A leucine on a surface loop of benzoquinone methyltransferase, an enzyme from Actinomycetes, is the landmark of this binding site. In the starting model, a nanobody closes around it with CDR1 and CDR3, while CDR2 lies along a nearby strand. All structures here are computed, and every verdict on binding is a prediction drawn from scoring a modeled interface, with nothing measured.

The target sequence: MADASSFTGYDGRFDTIVDSTLFHSMPVESREGYLQSIVRAAAPGASYFVLVFDRAAIPEGPINAVTEDELRAAVSKYWIIDEIKPARLYARFPAGFAGMPALLDIREEPNGLQSIGGWLLSAHLG

The starting nanobody: QVQLQESGGGLVQPGGSLRLSCAASGTDDNLILLGWYRQAPGKERELVASINNYGIEIYAESVEGRFTISRDNVKNTLYLQMNSLKPEDTAMYYCRDIFRDSWGQGTQVTVSS

Predicted complex (target, then binder):
Amino acid sequence: MADASSFTGYDGRFDTIVDSTLFHSMPVESREGYLQSIVRAAAPGASYFVLVFDRAAIPEGPINAVTEDELRAAVSKYWIIDEIKPARLYARFPAGFAGMPALLDIREEPNGLQSIGGWLLSAHLG
Amino acid sequence: QVQLQESGGGLVQPGGSLRLSCAASGTDDNLILLGWYRQAPGKERELVASINNYGIEIYAESVEGRFTISRDNVKNTLYLQMNSLKPEDTAMYYCRDIFRDSWGQGTQVTVSS
């Protein structure tokens, strides 16, 4: 089993690929290898969806959140983007998280969860 | 290569609780992003919750407020506490090392009166 930056997929095994929270969790330098790998694993006409923190909502700290432009620039190299729209991620941040003072666009939710601004990208393979 | 083994599934009545466990082995490296997925009959596999190496938890809207993901980095174990269970939560639940794209074998959760 290969890591997310390394798939073997010569037969196009996946019709739909969903990246929920992986894009902001990997090192930025790993994004290119990851995107190349999922394209190789994708079936003709495959769909690709990304749910990722917005840099405007998390401007500092260890999380590699993205602007719309960064997300578009990275993904459009390999996919035909259908839409990028604002979205909400339901998150809980650990007690004492050093980035908390810099969090913007945050709303309180039940059970101590919070929702925070992000991007939902939809794309397909031409 | 990381190996993942789920446990804790079973039959429970609506409103009940279950706690799933997923033991990870086969690597010395820190696990960057772990998650629980579920697949109900006739449905696509969906993310339920994930937790990264900074402790940030992300939840599907359908389970927010009811489910809690956690991890124990000393034991390399991922947990899912499921409260206020509904028949709609009936599914095979899978543990995944999301960054490495490694999956466990799954554990069945059935919510039925």

Residues are numbered sequentially along each chain, without an antibody numbering scheme. The landmark is target L22, which meets the binder's L33, I98 and F99. In CDR2, E57 and Y59 form backbone hydrogen bonds with target R92 and Y90, much as neighboring strands do in a sheet. Binder I56 rests in a hydrophobic patch made of target F53, I63, F93 and F97. Each candidate applies one or more swaps to the running best nanobody and is judged against it.

The first candidate is N53Q, in CDR2, and it is expected to help. Glutamine keeps asparagine's amide and extends its reach by one carbon. Neither residue holds a steady contact with the target, so the contacts leave the gain unexplained. Q53 joins the running best.

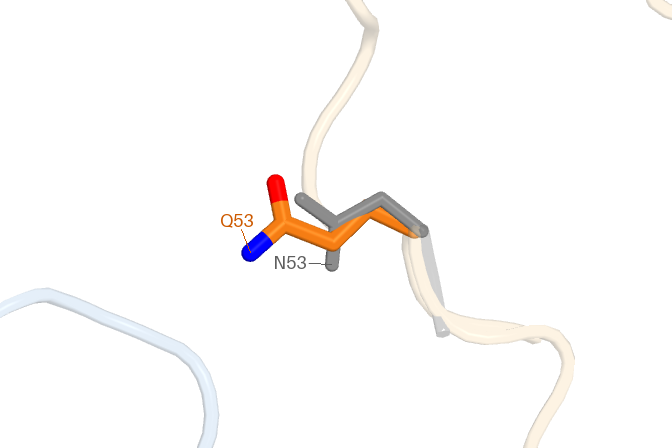
N53Q, with the old side chain in gray and the new in orange; target residues, blue in the close-ups, are too distant to appear here. Throughout, dashed lines are the polar contacts of just the one model drawn; the text counts only contacts that most of the models share.

Combining I32S and L33T in CDR1 with R96Y in CDR3 makes predicted binding weaker. Beforehand, I32 leans on target S25, L33 touches target L22 and S25, and R96 has no regular partner. The candidate cannot be placed on the target with confidence. Trading hydrophobic side chains for small polar ones may leave the target loop poorly covered, but no single swap can be blamed, and none is kept.

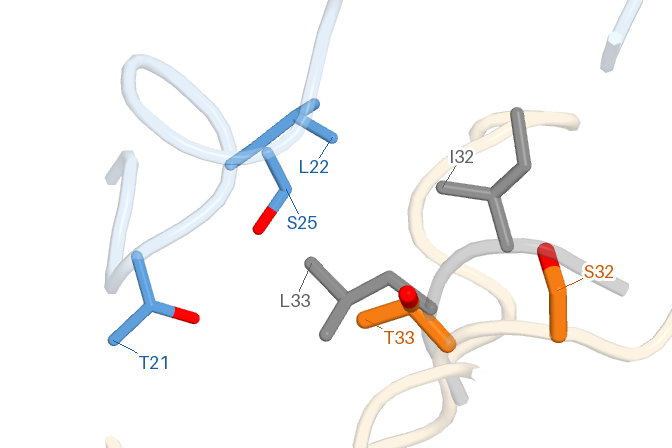
L33T and I32S beside target T21, L22 and S25.

I98V, in CDR3, is predicted to be neutral. Valine is one carbon smaller and still reaches target L22. The binder shifts, and its R96 gains a hydrogen bond to the backbone of target V18, while contacts with target F97, N111 and D3 fall away. These changes may roughly cancel. The running best keeps I98.

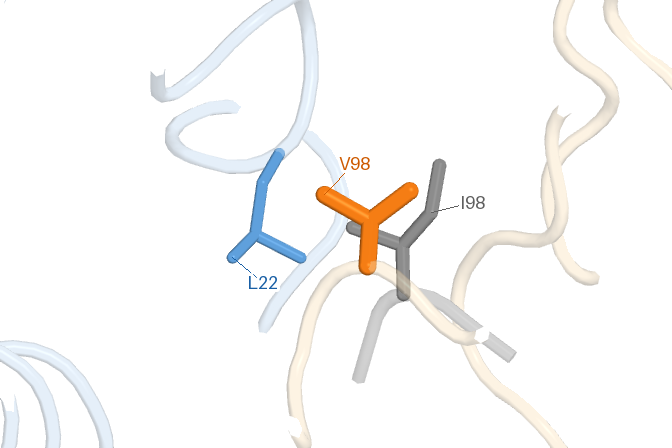
I98V next to target L22.

The candidate with E57K in CDR2 and I98L and R100K in CDR3 is far inferior by the score. In the running best, E57 forms a salt bridge with target R92 on top of its backbone bond, I98 touches target L22, and R100 grazes the target's N-terminus. No reliable arrangement emerges after the swaps. Putting a positive lysine opposite an arginine is a natural suspect, though its effect is not isolated. All are dropped.

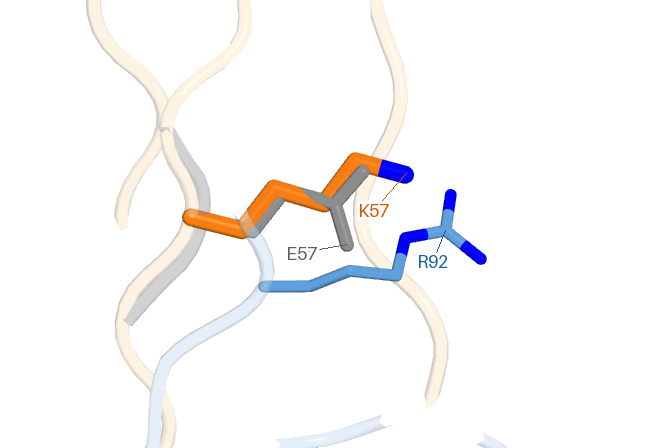
E57K and target R92, with the candidate overlaid on the earlier pose.

Together, L33V in CDR1 and I56V and I58V in CDR2 are expected to hurt badly. The original residues cover separate parts of the target: L33 lies on its L22 and S25, I56 on its hydrophobic patch, and I58 on its T21 and F53. With valines, the model finds no convincing fit. Trimming all of them at once may remove too much packing, and the running best stands.

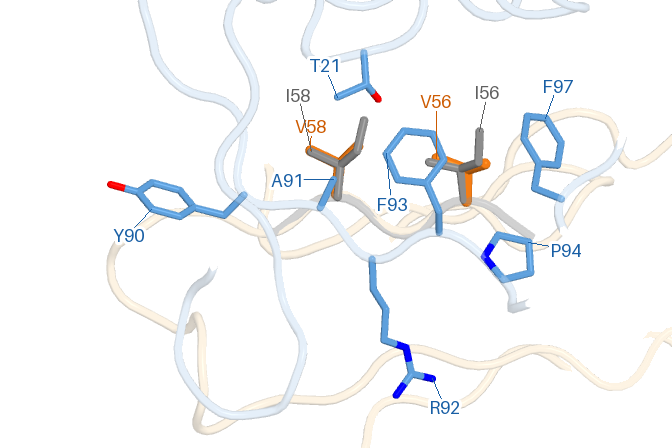
I56V and I58V overlaid on the earlier pose, near target T21, A91, F93 and F97.

L33Y, in CDR1, is predicted to destabilize the complex. Where leucine rests on target L22 and S25, tyrosine lies against target T21 and L22 and adds hydrogen bonds to T21 and the backbone of S20 and T21. Binder I58 also picks up target A91. Extra contacts need not mean a better interface: fitting a bulky ring and pulling its hydroxyl out of water may cost more than the bonds repay. Leucine stays.

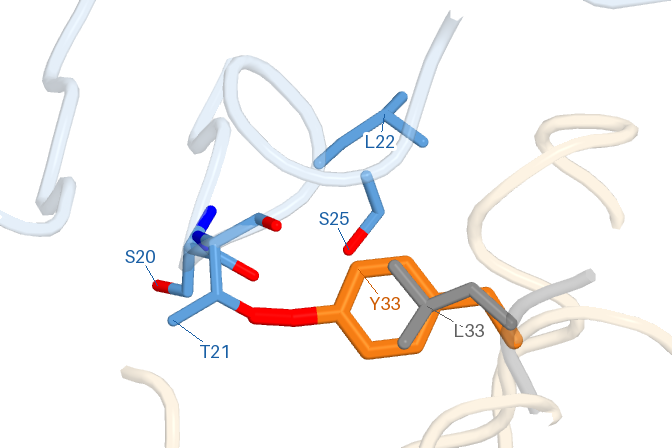
L33Y among target S20, T21, L22 and S25.

With G55L and I58V, both in CDR2, predicted binding is stronger. Glycine only brushes target R92 and P94, whereas leucine sets a hydrophobic side chain against the P94 ring. V58 retains target T21 and F53 and adds L89. Elsewhere, binder I56 reaches target F53 and binder D101 meets target S6, while contacts with target L113, N111 and D3 lapse. Filling the space beside the proline is a plausible benefit, but the swaps share the credit, and both carry forward.

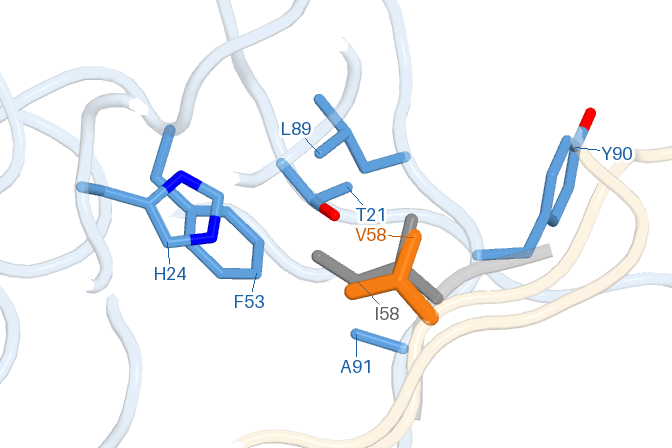
I58V with target T21, F53, L89 and A91.

L33V, this time alone, is superior by the score. Valine keeps hold of target L22 and lets go of S25. The binder repositions, so that its R96 bonds to the backbone of target V18 and its D101 leaves target S6. A compact hydrophobic residue may let this face settle more comfortably, which would also fit the tyrosine result. V33 enters the running best, which now holds two swaps from the rejected trio of valines.

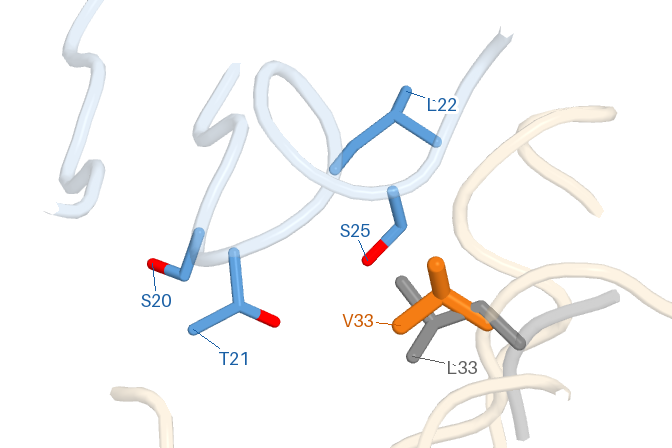
L33V facing target S20, T21, L22 and S25.

Pairing E57D in CDR2 with R96K in CDR3 is predicted to be strongly deleterious. E57 lies against target R92 and bonds to its backbone, and R96 bonds to the backbone of target V18. After the swaps, the binder's placement is uncertain. Both preserve charge, so the shorter reach of aspartate or the loss of arginine's broad hydrogen-bonding head may be responsible. Neither is adopted.

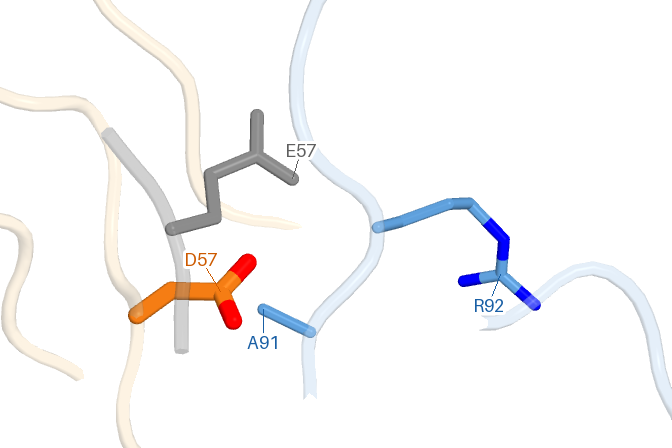
E57D alongside target A91 and R92.

The CDR2 swap I56T leaves predicted binding much weaker. Isoleucine nestles among target F53, I63, F93 and F97, and the threonine version yields no trustworthy complex. Threonine is also branched, but it is smaller and carries a hydroxyl that those oily side chains cannot readily satisfy. Because this swap comes alone, it is good evidence that the patch favors a substantial nonpolar partner. I56 remains.

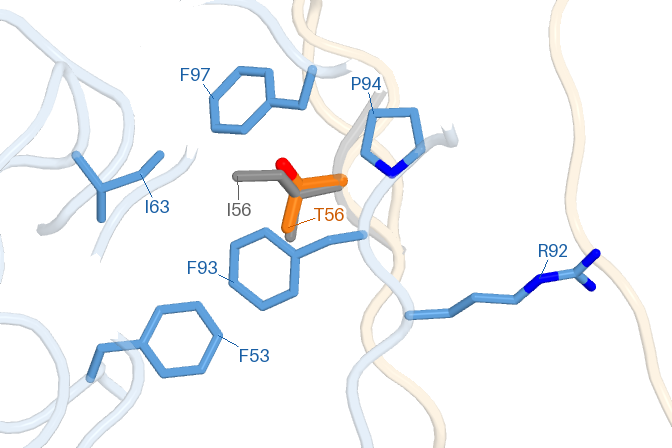
I56T overlaid on the earlier pose, amid target F53, I63, F93 and F97.

D29R, in CDR1, is far inferior by the score. The aspartate has no persistent contact with the target, yet with arginine the model cannot confidently dock the binder. Reversing the charge might alter the loop's shape or its electrostatics, but the contacts offer no explanation. The swap is discarded.

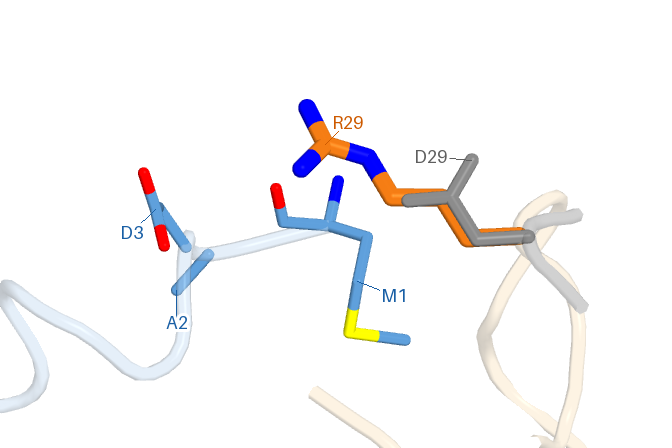
D29R overlaid on the earlier pose, near target M1, A2 and D3.

D101N, in CDR3, is predicted to stabilize the complex. Aspartate has no steady partner here, while asparagine touches target I38 as the binder shifts. Binder Y37 gains a hydrogen bond to the backbone of target V18, and binder R96 gains a salt bridge with target D19 and a hydrogen bond to target Y34. Removing a negative charge may ease the approach to a surface bearing an aspartate of its own. N101 is carried forward.

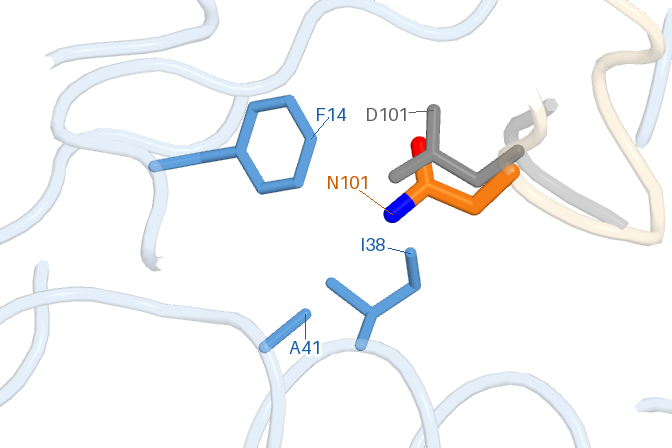
D101N with target F14, I38 and A41.

At the end of CDR2, Y59R is expected to hurt a great deal. Tyrosine pairs its backbone with that of target Y90, and the arginine candidate has no dependable binding geometry. Arginine could in principle make the same backbone bond, so that contact alone does not account for the loss. The running best is unchanged.

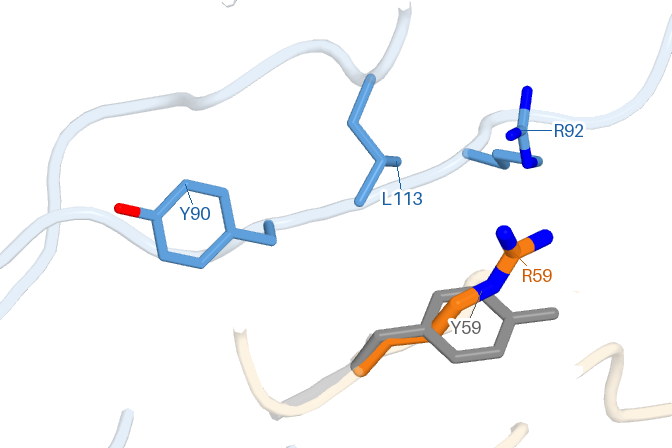
Y59R overlaid on the earlier pose, beside target Y90, R92 and L113.

Y59M, at the same position, also makes predicted binding far weaker. Again the backbone pairing with target Y90 gives way to an unresolved placement. Methionine is uncharged and hydrophobic, so added charge cannot explain both results. Both replacements are flexible and lack a ring, which suggests that tyrosine's shape helps hold this stretch in position. Y59 is retained.

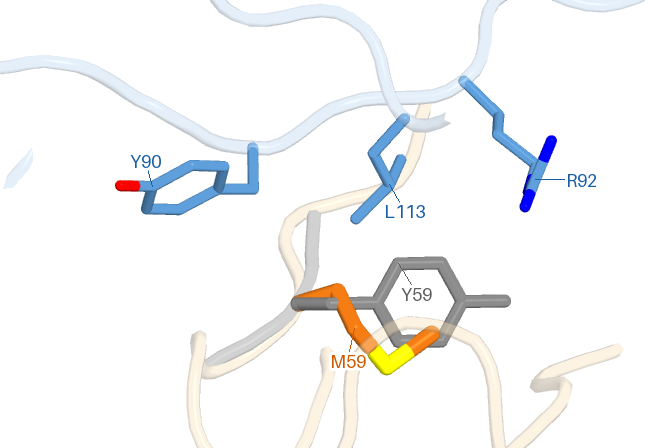
Y59M overlaid on the earlier pose, with target Y90, R92 and L113.

Rewriting CDR3 with R96L, I98E and F99Q is predicted to be beneficial. L96 gives up arginine's polar bonds to target V18, D19 and Y34 and only skims V18. E98 keeps isoleucine's contact with target L22 and bonds to the backbone of target S20, despite the like charge of target D19 nearby. Q99 also stays on target L22, trading phenylalanine's contacts with target M26, S30 and Y34 for hydrogen bonds to the backbone of target A4 and S5.

Around them, binder Y37 moves its bond to target S20, binder Q1 and I32 reach target Y10 and L22 respectively, and contacts with target I38 and F14 are lost by binder N101 and W103. Glutamate and glutamine may suit this spot because their carbon stems can cover a leucine while their tips find backbone. The swaps are only tested as a set, and all join the running best.

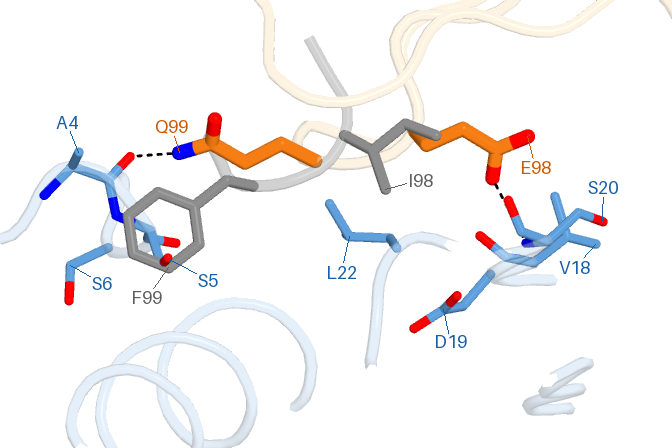
F99Q and I98E among target A4, S5, D19, S20 and L22.

S50Q with Q53S, both in CDR2, is predicted to destabilize the complex severely. S50 hydrogen bonds to target T21, whereas the longer glutamine presses on target S20 and T21 and bonds to S20. Binder Y37 and L47 lose their hold on that serine, perhaps crowded out, and binder I56 loses target F97. Meanwhile Q53, which by now bonds to the backbone of target S25, becomes a serine that hardly reaches it. Either swap could matter, and both are left behind.

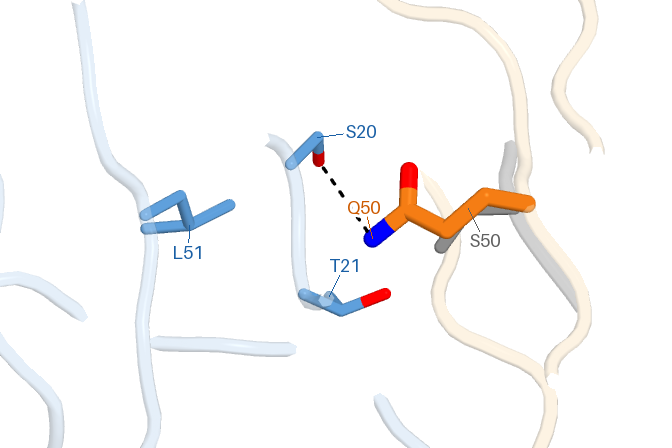
S50Q near target S20, T21 and L51.

The candidate carrying V33P in CDR1 and Y54N in CDR2 is greatly inferior by the score. Proline keeps valine's contact with target L22 and adds T21, but neighboring binder I32 comes off target L22 and S25. Y54 spans target P62, I63 and F97, of which asparagine reaches only F97. New contacts with target S20, T21 and Y90 apparently do not compensate. Lost aromatic coverage and a constrained CDR1 are both possible causes, and the running best holds.

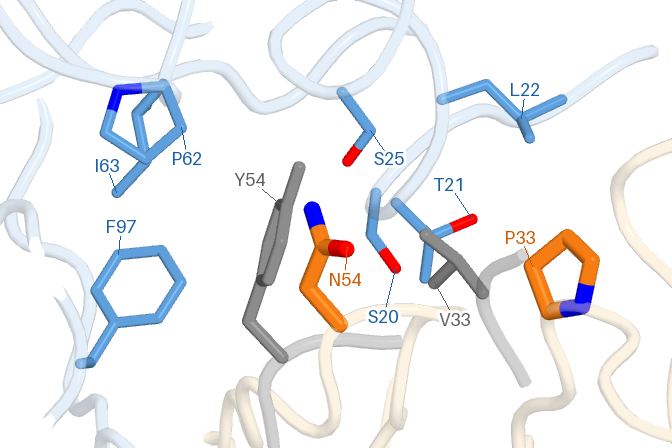
Y54N and V33P with target T21, L22, P62, I63 and F97.

V33L in CDR1, with Y54D and I56Y in CDR2, is predicted to be highly deleterious. The outgoing residues all meet nonpolar target surface: V33 at L22, Y54 at P62, I63 and F97, and I56 at I63, F93 and F97. Their replacements cannot be positioned reliably. Aspartate brings charge to an oily patch and tyrosine may be too large for position 56, though the effects cannot be separated. Nothing carries forward.

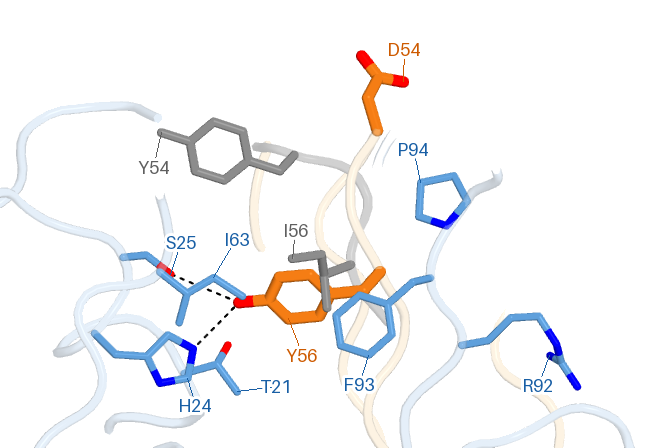
I56Y and Y54D around target S25, I63, R92, F93 and P94.

With Y54W in CDR2 and E98T in CDR3, predicted binding is essentially unchanged. Tryptophan covers target P62, I63 and F97 as tyrosine does, and adds S25. Threonine touches target D19 and L22, removing the like-charge pairing but also the bond to target S20. Binder E64 gains target Y90, while binder R100 and S102 lose target F7 and Y10. The gains and losses may offset each other, and the running best keeps Y54 and E98.

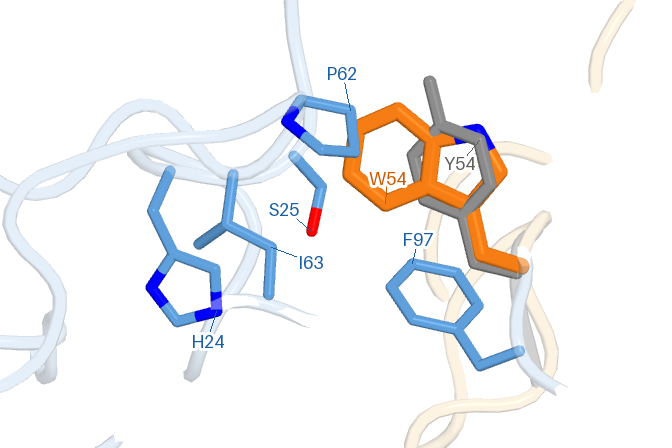
Y54W against target S25, P62, I63 and F97.

The best design overall carries L33V, N53Q, G55L, I58V, R96L, I98E, F99Q and D101N. Its predicted binding is far stronger than that of the starting nanobody, and its interface is modeled with confidence.

Its sequence: QVQLQESGGGLVQPGGSLRLSCAASGTDDNLIVLGWYRQAPGKERELVASINQYLIEVYAESVEGRFTISRDNVKNTLYLQMNSLKPEDTAMYYCLDEQRNSWGQGTQVTVSS

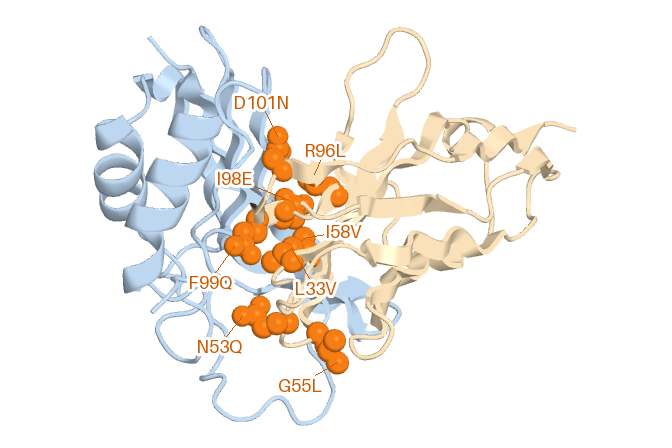
The whole final complex, with the target in pale blue, the binder in pale orange and side chains that differ from the start as orange spheres.

The predictions favor a binder whose CDR2 pairs with the target strand at Y90 and R92 while covering the hydrophobic patch beside it. Isoleucine at binder position 56 and tyrosine at 59 have the clearest support, from single swaps. Combined swaps point more tentatively to an aromatic ring at 54, leucine at 55, glutamate at 57, valine at 58 and a small serine at 50. Glutamine is preferred to asparagine at 53.

Around target L22, the models favor a compact hydrophobic residue at binder position 33, with valine ahead of leucine and leucine ahead of tyrosine. In CDR3 they prefer a neutral amide at 101 and, as a set, leucine at 96 with long polar side chains at 98 and 99 that cover the target's leucine and bond to its backbone. By the same predictions, the things to avoid in the binder are a small polar residue at 56, a flexible chain replacing the ring at 59, a bulky ring at 33 and, for reasons the contacts do not reveal, arginine at 29.